The target was the inhibitor of g-type lysozyme from Avibacterium.

Target sequence: MKRLMLPLLGLGALFTLAGCAESSSKTENVPQVVIENQGFIQHYKGKIVGYDFKSYHFKANAGQVVTLTLKTTGDAEAFLFDREGYIYGEPYVLPLSGDHEVRVAQPRNSARKGKSASYELEIKVE

Starting nanobody, numbered sequentially along the chain: EVQLVESGGGVVQPGGSLRLSCAASGSISNIIAMAWYRQAPGKQRELVALINSGGGIYSADSVKGRFTISRVNAKDTVYLQMNSLRPEDTALYYCYMARLSDGLFSTYWGQGTLVTVSS

Computed backbone of the complex, before any changes:
């Protein structure tokens, strides 16, 4: 009998949404605005429950600086996925050009308890 | 190994100006960013200003309009012009350069130059 339940979450990270995944089905996000060698600010609002997460993609060049700001009603955290040394709240110098992914998710303990969180995310690139 | 050497630190009164400079002791190919960080006593190190190879500039909100980062074309030299200095700007200022070559990202740090703003 399938545990049906955690269908969407790969925890710890995530689920098979790598491919097209279910994270793709969370397409409520506004398409990223790509500005060649110029900064931009994008704003998002969202809600996550349990092990769910939201992904936000943007294009930027190596050497640009990213700052994430997250306001949340719960335990949501925002981070640059697959970026070594990222620390929330600190400006981060991008190590490569191309596509970059911001994820908003809950810590493991909060996710396991089925908590929900609403948030506002700002992605600032300079 | 290439080392970054800062200069221009010192003691200055509030409202004064200083210009920091940083040069690499050798050649660094494929520099994609040059920056200044600072660390005040009891605080975490923070990025103050950055200029990238594409011409983009970052400045921390706390220094916008007062500090200007610049670089010398074709040289591994970066400057920080600091105007309207405040006591809160007192810190050890570190030069930073980032290199990207063949997919490998490398960073270089200076030893720091002290800036003290006091009456």
């Amino acid at each position: 009998m399938k545990r049906l339940m955690l269908p969407l979450l790969g925890l710890g990270a995530l689920f098979t949404l790598a491919g097209c995944a279910e994270s793709s089905s969370k397409t409520e996000n506004v398409p990223q605005v790509v500005i060649e060698n110029q900064g931009f600010i994008q704003h998002y609002k969202g809600k996550i429950v349990g092990y769910d997460f939201k992904s936000y993609h943007f294009k930027a060049n190596a050497g640009q600086v990213v700052t994430l700001t997250l306001k949340t009603t719960g335990d949501a955290e925002a981070f640059l996925f697959d970026r070594e040394g990222y620390i929330y709240g600190e400006p981060y110098v991008l190590p490569l050009s191309g596509d970059h992914e911001v994820r908003v998710a809950q810590p493991r303990n909060s996710a396991r308890k089925g908590k929900s969180a609403s948030y506002e995310l700002e992605i600032k690139v300079e | 190994e290439v080392q970054l050497v800062e200069s221009g630190g010192g003691v200055v009164q509030p409202g004064g100006s200083l210009r920091l400079s940083c040069a690499a002791s050798g050649s660094i190919s494929n520099i994609i960013a040059m920056a200044w960080y600072r660390q005040a006593p009891g605080k975490q190190r923070e990025l103050v200003a950055l200029i990238n190879s594409g011409g983009g500039i970052y400045s921390a909100d706390s220094v916008k309009g007062r500090f200007t980062i610049s670089r010398v074309n074709a040289k591994d030299t970066v400057y920080l012009q600091m105007n309207s200095l405040r006591p809160e700007d007192t810190a050890l200022y570190y030069c930073y350069m980032a290199r990207l070559s063949d997919g490998l990202f490398s960073t270089y740090w200076g030893q720091g130059t002290l800036v003290t703003v006091s009456s």

All structures and changes in binding described here were predicted, not measured.

## Mutant 1: L50M, I57M

For target binding, L50M with I57M was predicted to be strongly detrimental. In the binder's CDR2, L50 had rested against the target's V65 and V93, while I57 made no lasting contact. The mutant could not be placed reliably, and the starting design remained the parent. Flexible methionine may have suited those valines less well than branched leucine.

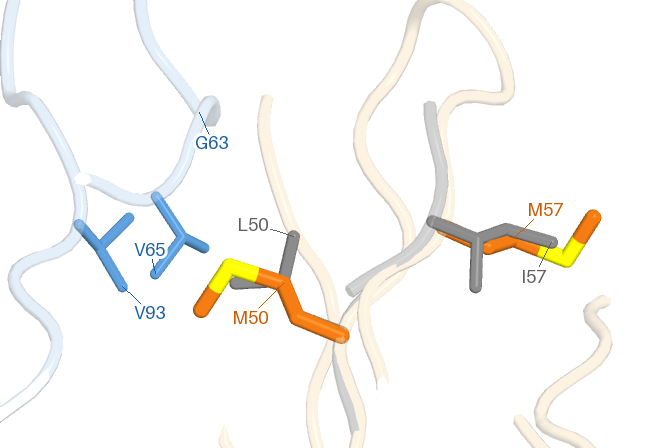
L50M and I57M overlaid on the parent's pose, with old side chains gray, new ones orange, and target G63, V65 and V93 blue. Dashes in these pictures mark polar contacts in a single prediction; the description keeps to bonds found in a majority of the models.

## Mutant 2: S53A, G54A

The S53A/G54A variant was improved in predicted binding and became the parent. Neither CDR2 residue had touched the target consistently. Afterward the pose shifted and A54 grazed the target's N37, which hardly explained the gain. Alanine restricts the backbone more than glycine, so loop shape may have contributed.

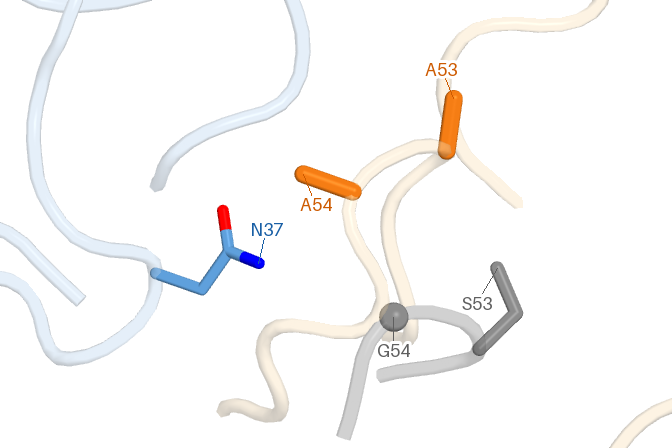
G54A and S53A with the target's N37.

## Mutant 3: A98L, G103S, L104D

With A98L, G103S and L104D in CDR3, the binder far outperformed the parent in the predictions, and all three were kept. L98 reached the target's P95, which alanine had not, while positions 103 and 104 still lacked stable contacts. The pose shifted, adding a hydrogen bond from binder N52 to the target's G63 backbone and bringing binder F105, already against P95, onto the target's L96. Extra nonpolar contact with this loop plausibly helped, though no mutation was tested alone.

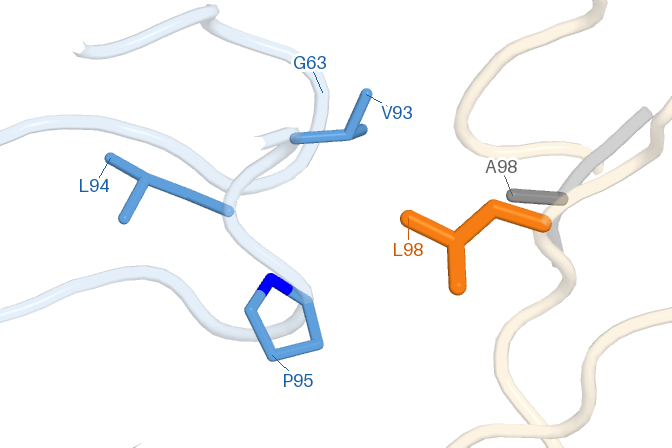
A98L with target G63, V93, L94 and P95.

## Mutant 4: A33Q, L50R, N52Y

Given A33Q, L50R and N52Y, predicted binding dropped sharply. No dependable pose emerged, and the parent stayed. Binder A33 in CDR1 had brushed the target's G63, and N52 had hydrogen-bonded to it. Larger side chains may have crowded this close approach, while arginine brought a charge to the position facing the target's two valines.

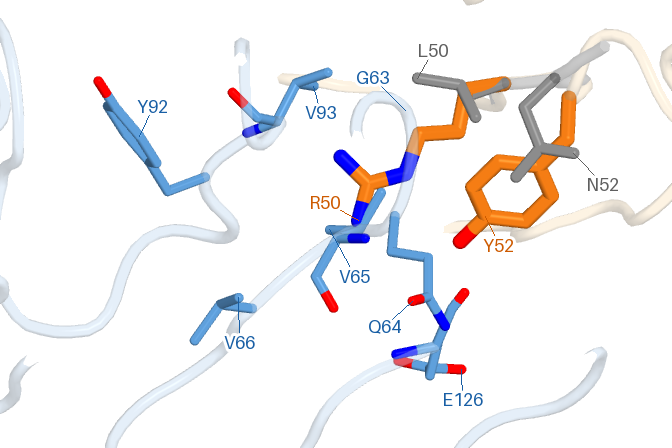
N52Y and L50R overlaid on the parent's pose, with target residues including G63, V65 and V93.

## Mutant 5: I32S, L50P, F105W

The predicted effect of I32S, L50P and F105W on binding was neutral, and the parent was retained. The pose, however, was different. Position 32 left the target's A62 for a backbone hydrogen bond with G85, and position 50 left the valines to graze I87. Binder W105 lay against the target's E77, F79 and A105 through P107, with backbone hydrogen bonds along that stretch. These new contacts may have offset the lost ones, so the tie said little about proline's fit at the original site.

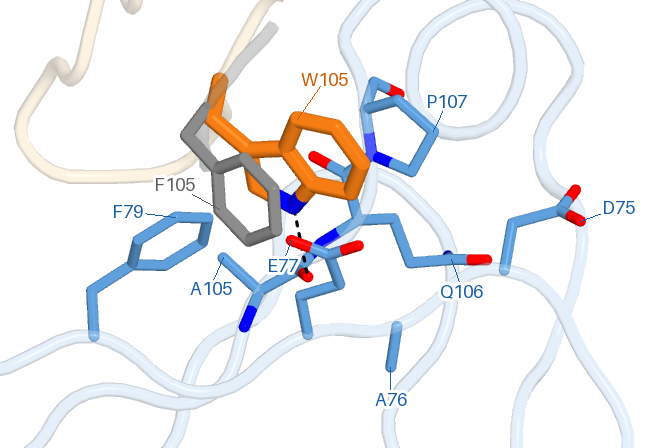
F105W, with the parent overlaid on the new pose, near target E77, F79, A105, Q106 and P107.

## Mutant 6: I31L, A53S

As far as predicted binding went, I31L with A53S was neutral. Neither position, in CDR1 and CDR2 respectively, held a contact with the target before or after, which probably explained why these modest swaps were tolerated. Neither was adopted here.

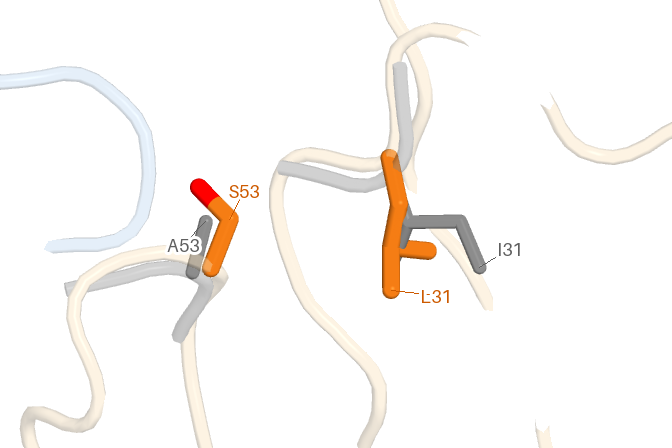
I31L and A53S, with no target residue near enough to draw.

## Mutant 7: I32A, L50G, Y58H, L98F

The variant carrying I32A, L50G, Y58H and L98F was severely impaired in modelled binding, had no trustworthy pose and was discarded. All four binder positions had touched the target: I32 at A62, L50 at the valines, Y58 of CDR2 at V65, P91 and E126, and L98 at P95. Three side chains shrank and one grew, probably spoiling the fit in several places.

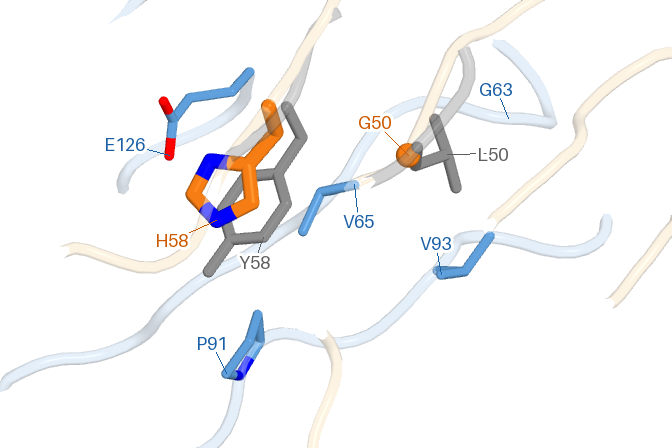
Y58H and L50G overlaid on the parent's pose, with target G63, V65, P91, V93 and E126.

## Mutant 8: A33L, L50K, L98F

With A33L, L50K and L98F, the binder was predicted to fall far short of the parent, which stayed. It could not be placed with confidence. Lysine's charge would be costly to bury against the target's V65 and V93, and the bulkier residues at 33 and 98 may not have fitted beside its G63 and P95.

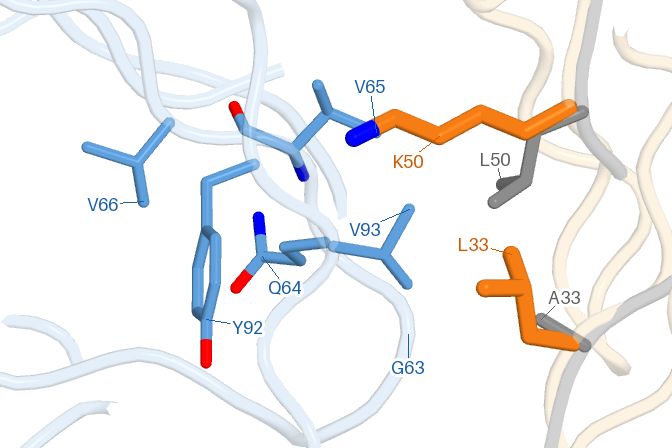
L50K and A33L overlaid on the parent's pose, with target residues including G63, V65 and V93.

## Mutant 9: N30G, L100A, F105Y, S106V

Given N30G, L100A, F105Y and S106V, computed binding dropped, and the mutant was set aside. Binder positions 30, 100 and 106 had no persistent target contacts either way. In a shifted pose, Y105 kept phenylalanine's contacts with the target's P95 and L96 and added A62, while binder N52 gained a hydrogen bond to the target's N37. These added contacts left the decline unexplained.

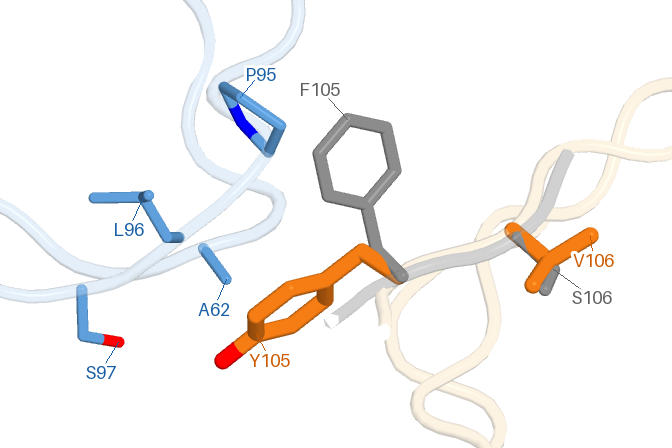
F105Y and S106V with target A62, P95, L96 and S97.

## Mutant 10: N52G, F105I

The predicted effect of N52G and F105I on binding was a large reduction, with no reliable pose and no change of parent. Glycine removed the side chain that had hydrogen-bonded to the target's G63, and isoleucine replaced the flat ring lying against its P95 and L96. Aromatic rings pair well with proline, so either loss could have mattered.

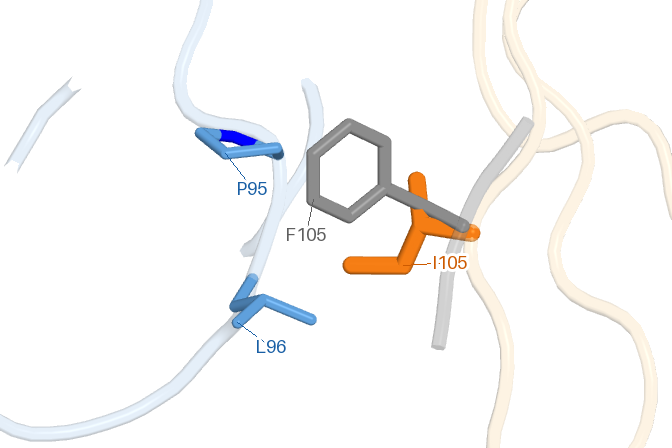
F105I overlaid on the parent's pose, with target P95 and L96.

## Mutant 11: I32N, Y58F, F105Y

For binding, I32N, Y58F and F105Y together were predicted to be highly detrimental. The mutant found no convincing pose and was dropped. Asparagine put a polar amide by the target's A62, position 58 lost its hydroxyl near V65, P91 and E126, and position 105 gained one by P95 and L96. The ring changes were small, and the contacts did not reveal a culprit.

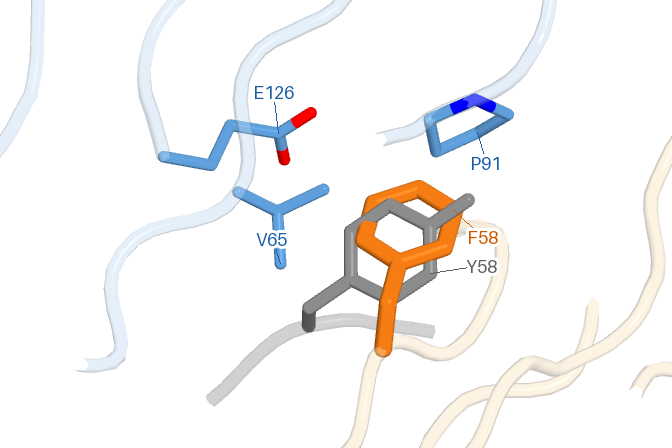
Y58F with target V65, P91 and E126.

## Mutant 12: Y58W, R99D, L100E

The Y58W/R99D/L100E variant was impaired in predicted binding and was not kept. W58 preserved tyrosine's contacts and added a hydrogen bond to the target's E126. In the binder's framework, L47 gained contact with the target's V93, and K64 no longer sat near the target's like-charged K124. None of this accounted for the loss. Positions 99 and 100 stayed off the target, though two new acids might have disturbed CDR3.

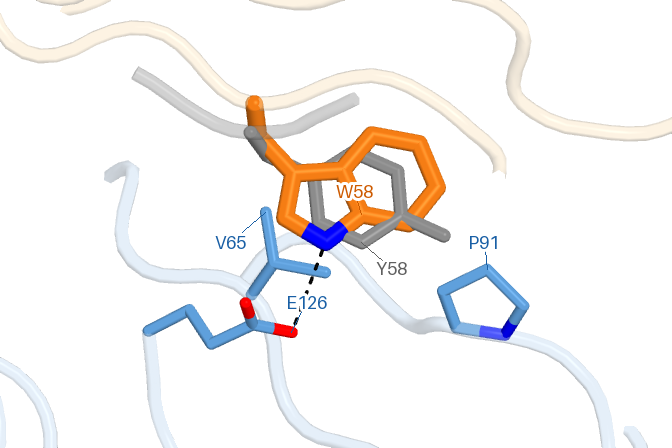
Y58W with target V65, P91 and E126.

## Mutant 13: I31L, I32E, A54G, L100A

With I31L, I32E, A54G and L100A, the binder outperformed the parent in the predictions and replaced it. E32 lay against the target's A62 as isoleucine had, presumably through its nonpolar stem, while positions 31 and 54 had no regular contacts. A100 now skimmed the target's A62, P95 and L96, and binder L98 added A62. Trimming position 100 may have let CDR3 settle closer, but L100A had also appeared in the poorer mutant 9, so any benefit depended on context.

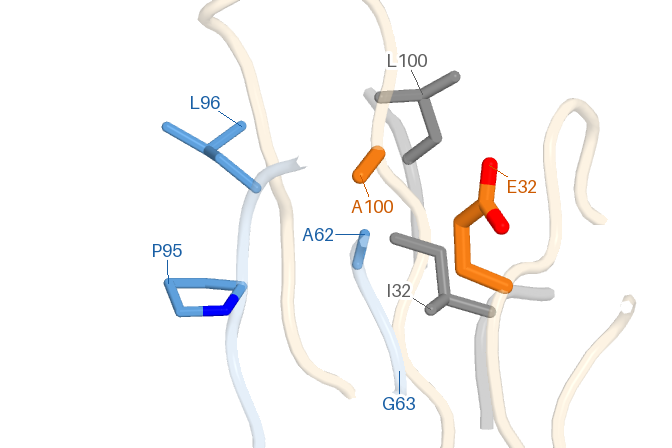
I32E and L100A with target A62, G63, P95 and L96.

## Mutant 14: A33L, F105Y

Given A33L and F105Y, predicted binding fell steeply, and the parent stayed. The pose was different: binder position 33 brushed the target's V93 instead of G63, and position 105 left P95 and L96 for V65 and P91. Tyrosine had fitted the original site in mutant 9, which cast some suspicion on leucine's bulk at 33.

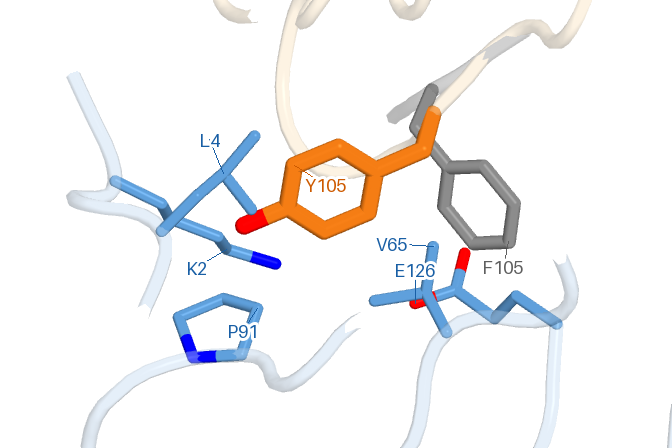
F105Y, with the parent overlaid on the new pose, near target residues including V65, P91 and E126.

## Mutant 15: Y58K, D102L, D104E

The computed effect of Y58K, D102L and D104E on binding was a large reduction. No credible pose remained, and the mutant was rejected. Lysine could in principle pair with the target's E126, but it lacked the ring that had covered V65 and P91. The two CDR3 aspartates had only grazed the target's L96, making position 58 the likelier cause.

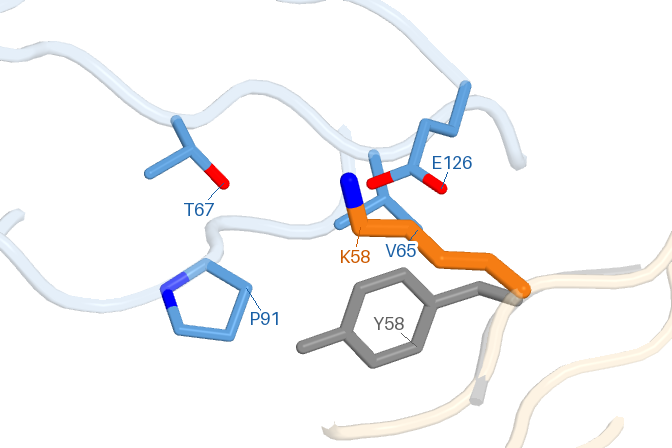
Y58K overlaid on the parent's pose, with target V65, T67, P91 and E126.

## Mutant 16: N52H, G54K, D102K, F105V

As far as predicted binding went, N52H, G54K, D102K and F105V were very detrimental, and the parent was retained. In a different pose, binder H52 lacked asparagine's hydrogen bond to the target's G63, and neither lysine found a partner. Binder V105 sat against the target's V65 and E126 instead of P95 and L96. Losing both footholds may have dislodged the binder.

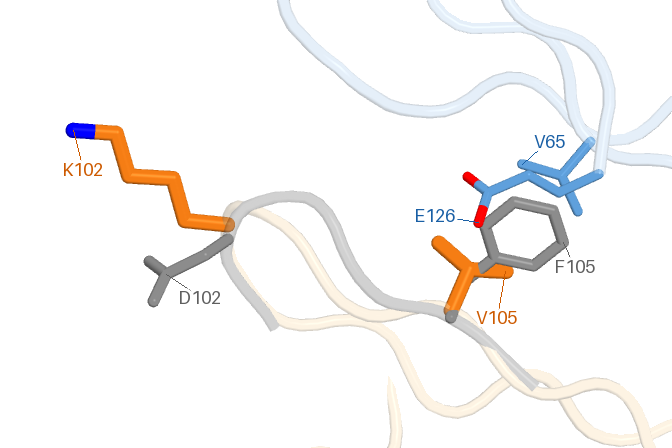
F105V and D102K, with the parent overlaid on the new pose, near target V65 and E126.

## Mutant 17: L50P, N52I, A100P, D104S

The L50P/N52I/A100P/D104S variant was badly impaired in predicted binding, could not be placed reliably and was discarded. Proline shortened the side chain facing the target's valines, and isoleucine's side chain could not hydrogen-bond to G63. Binder positions 100 and 104 had made only light contacts, though a proline could also have reshaped CDR3.

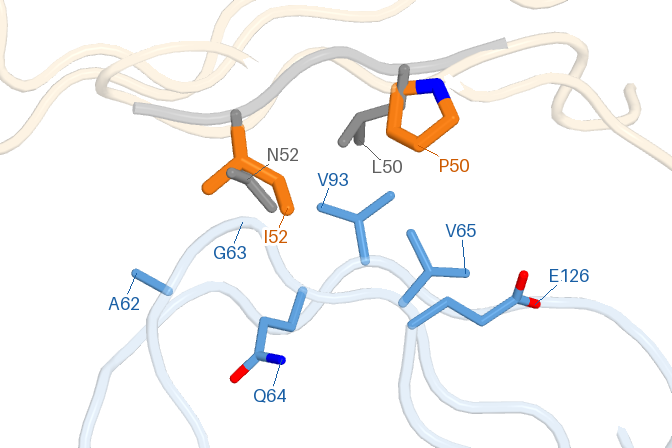
N52I and L50P overlaid on the parent's pose, with target residues including G63, V65 and V93.

## The resulting design

Mutant 13 was the best overall, with a confidently modelled interface and far better predicted binding than the start. It carried I31L, I32E, S53A, A98L, L100A, G103S and L104D, with position 54 back to glycine.

Final sequence: EVQLVESGGGVVQPGGSLRLSCAASGSISNLEAMAWYRQAPGKQRELVALINAGGGIYSADSVKGRFTISRVNAKDTVYLQMNSLRPEDTALYYCYMLRASDSDFSTYWGQGTLVTVSS

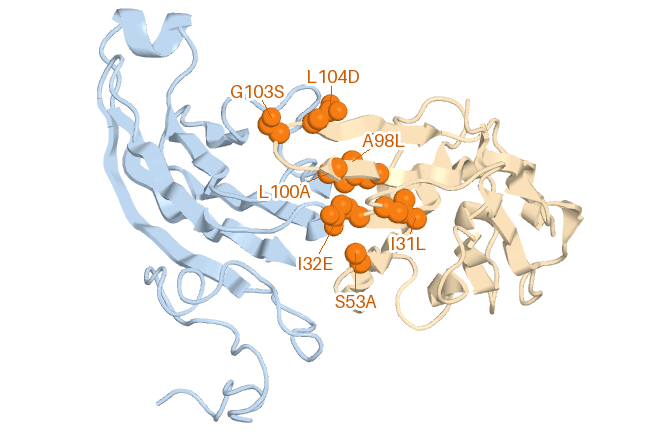
The final complex, with the target pale blue, the binder pale orange and changed side chains as orange spheres.

## What the target wants

The predictions favored nonpolar cover for two neighboring patches of the target. Over V65, P91 and V93, that meant leucines at binder positions 47 and 50 and an aromatic ring at 58, best supported as tyrosine, which also reached E126. Over A62, P95 and L96, it meant L98 and F105. Binder N52 supplied a hydrogen bond to the target's G63 backbone, and position 32 accepted isoleucine or glutamate against A62.

Although mutations always came in groups, the predictions argued against enlarging binder A33, putting a charge at 50, or replacing N52 or F105. Extra hydrogen bonds did not guarantee a gain. The favored designs kept L47, L50, N52, Y58 and F105 intact and adjusted the loops around them.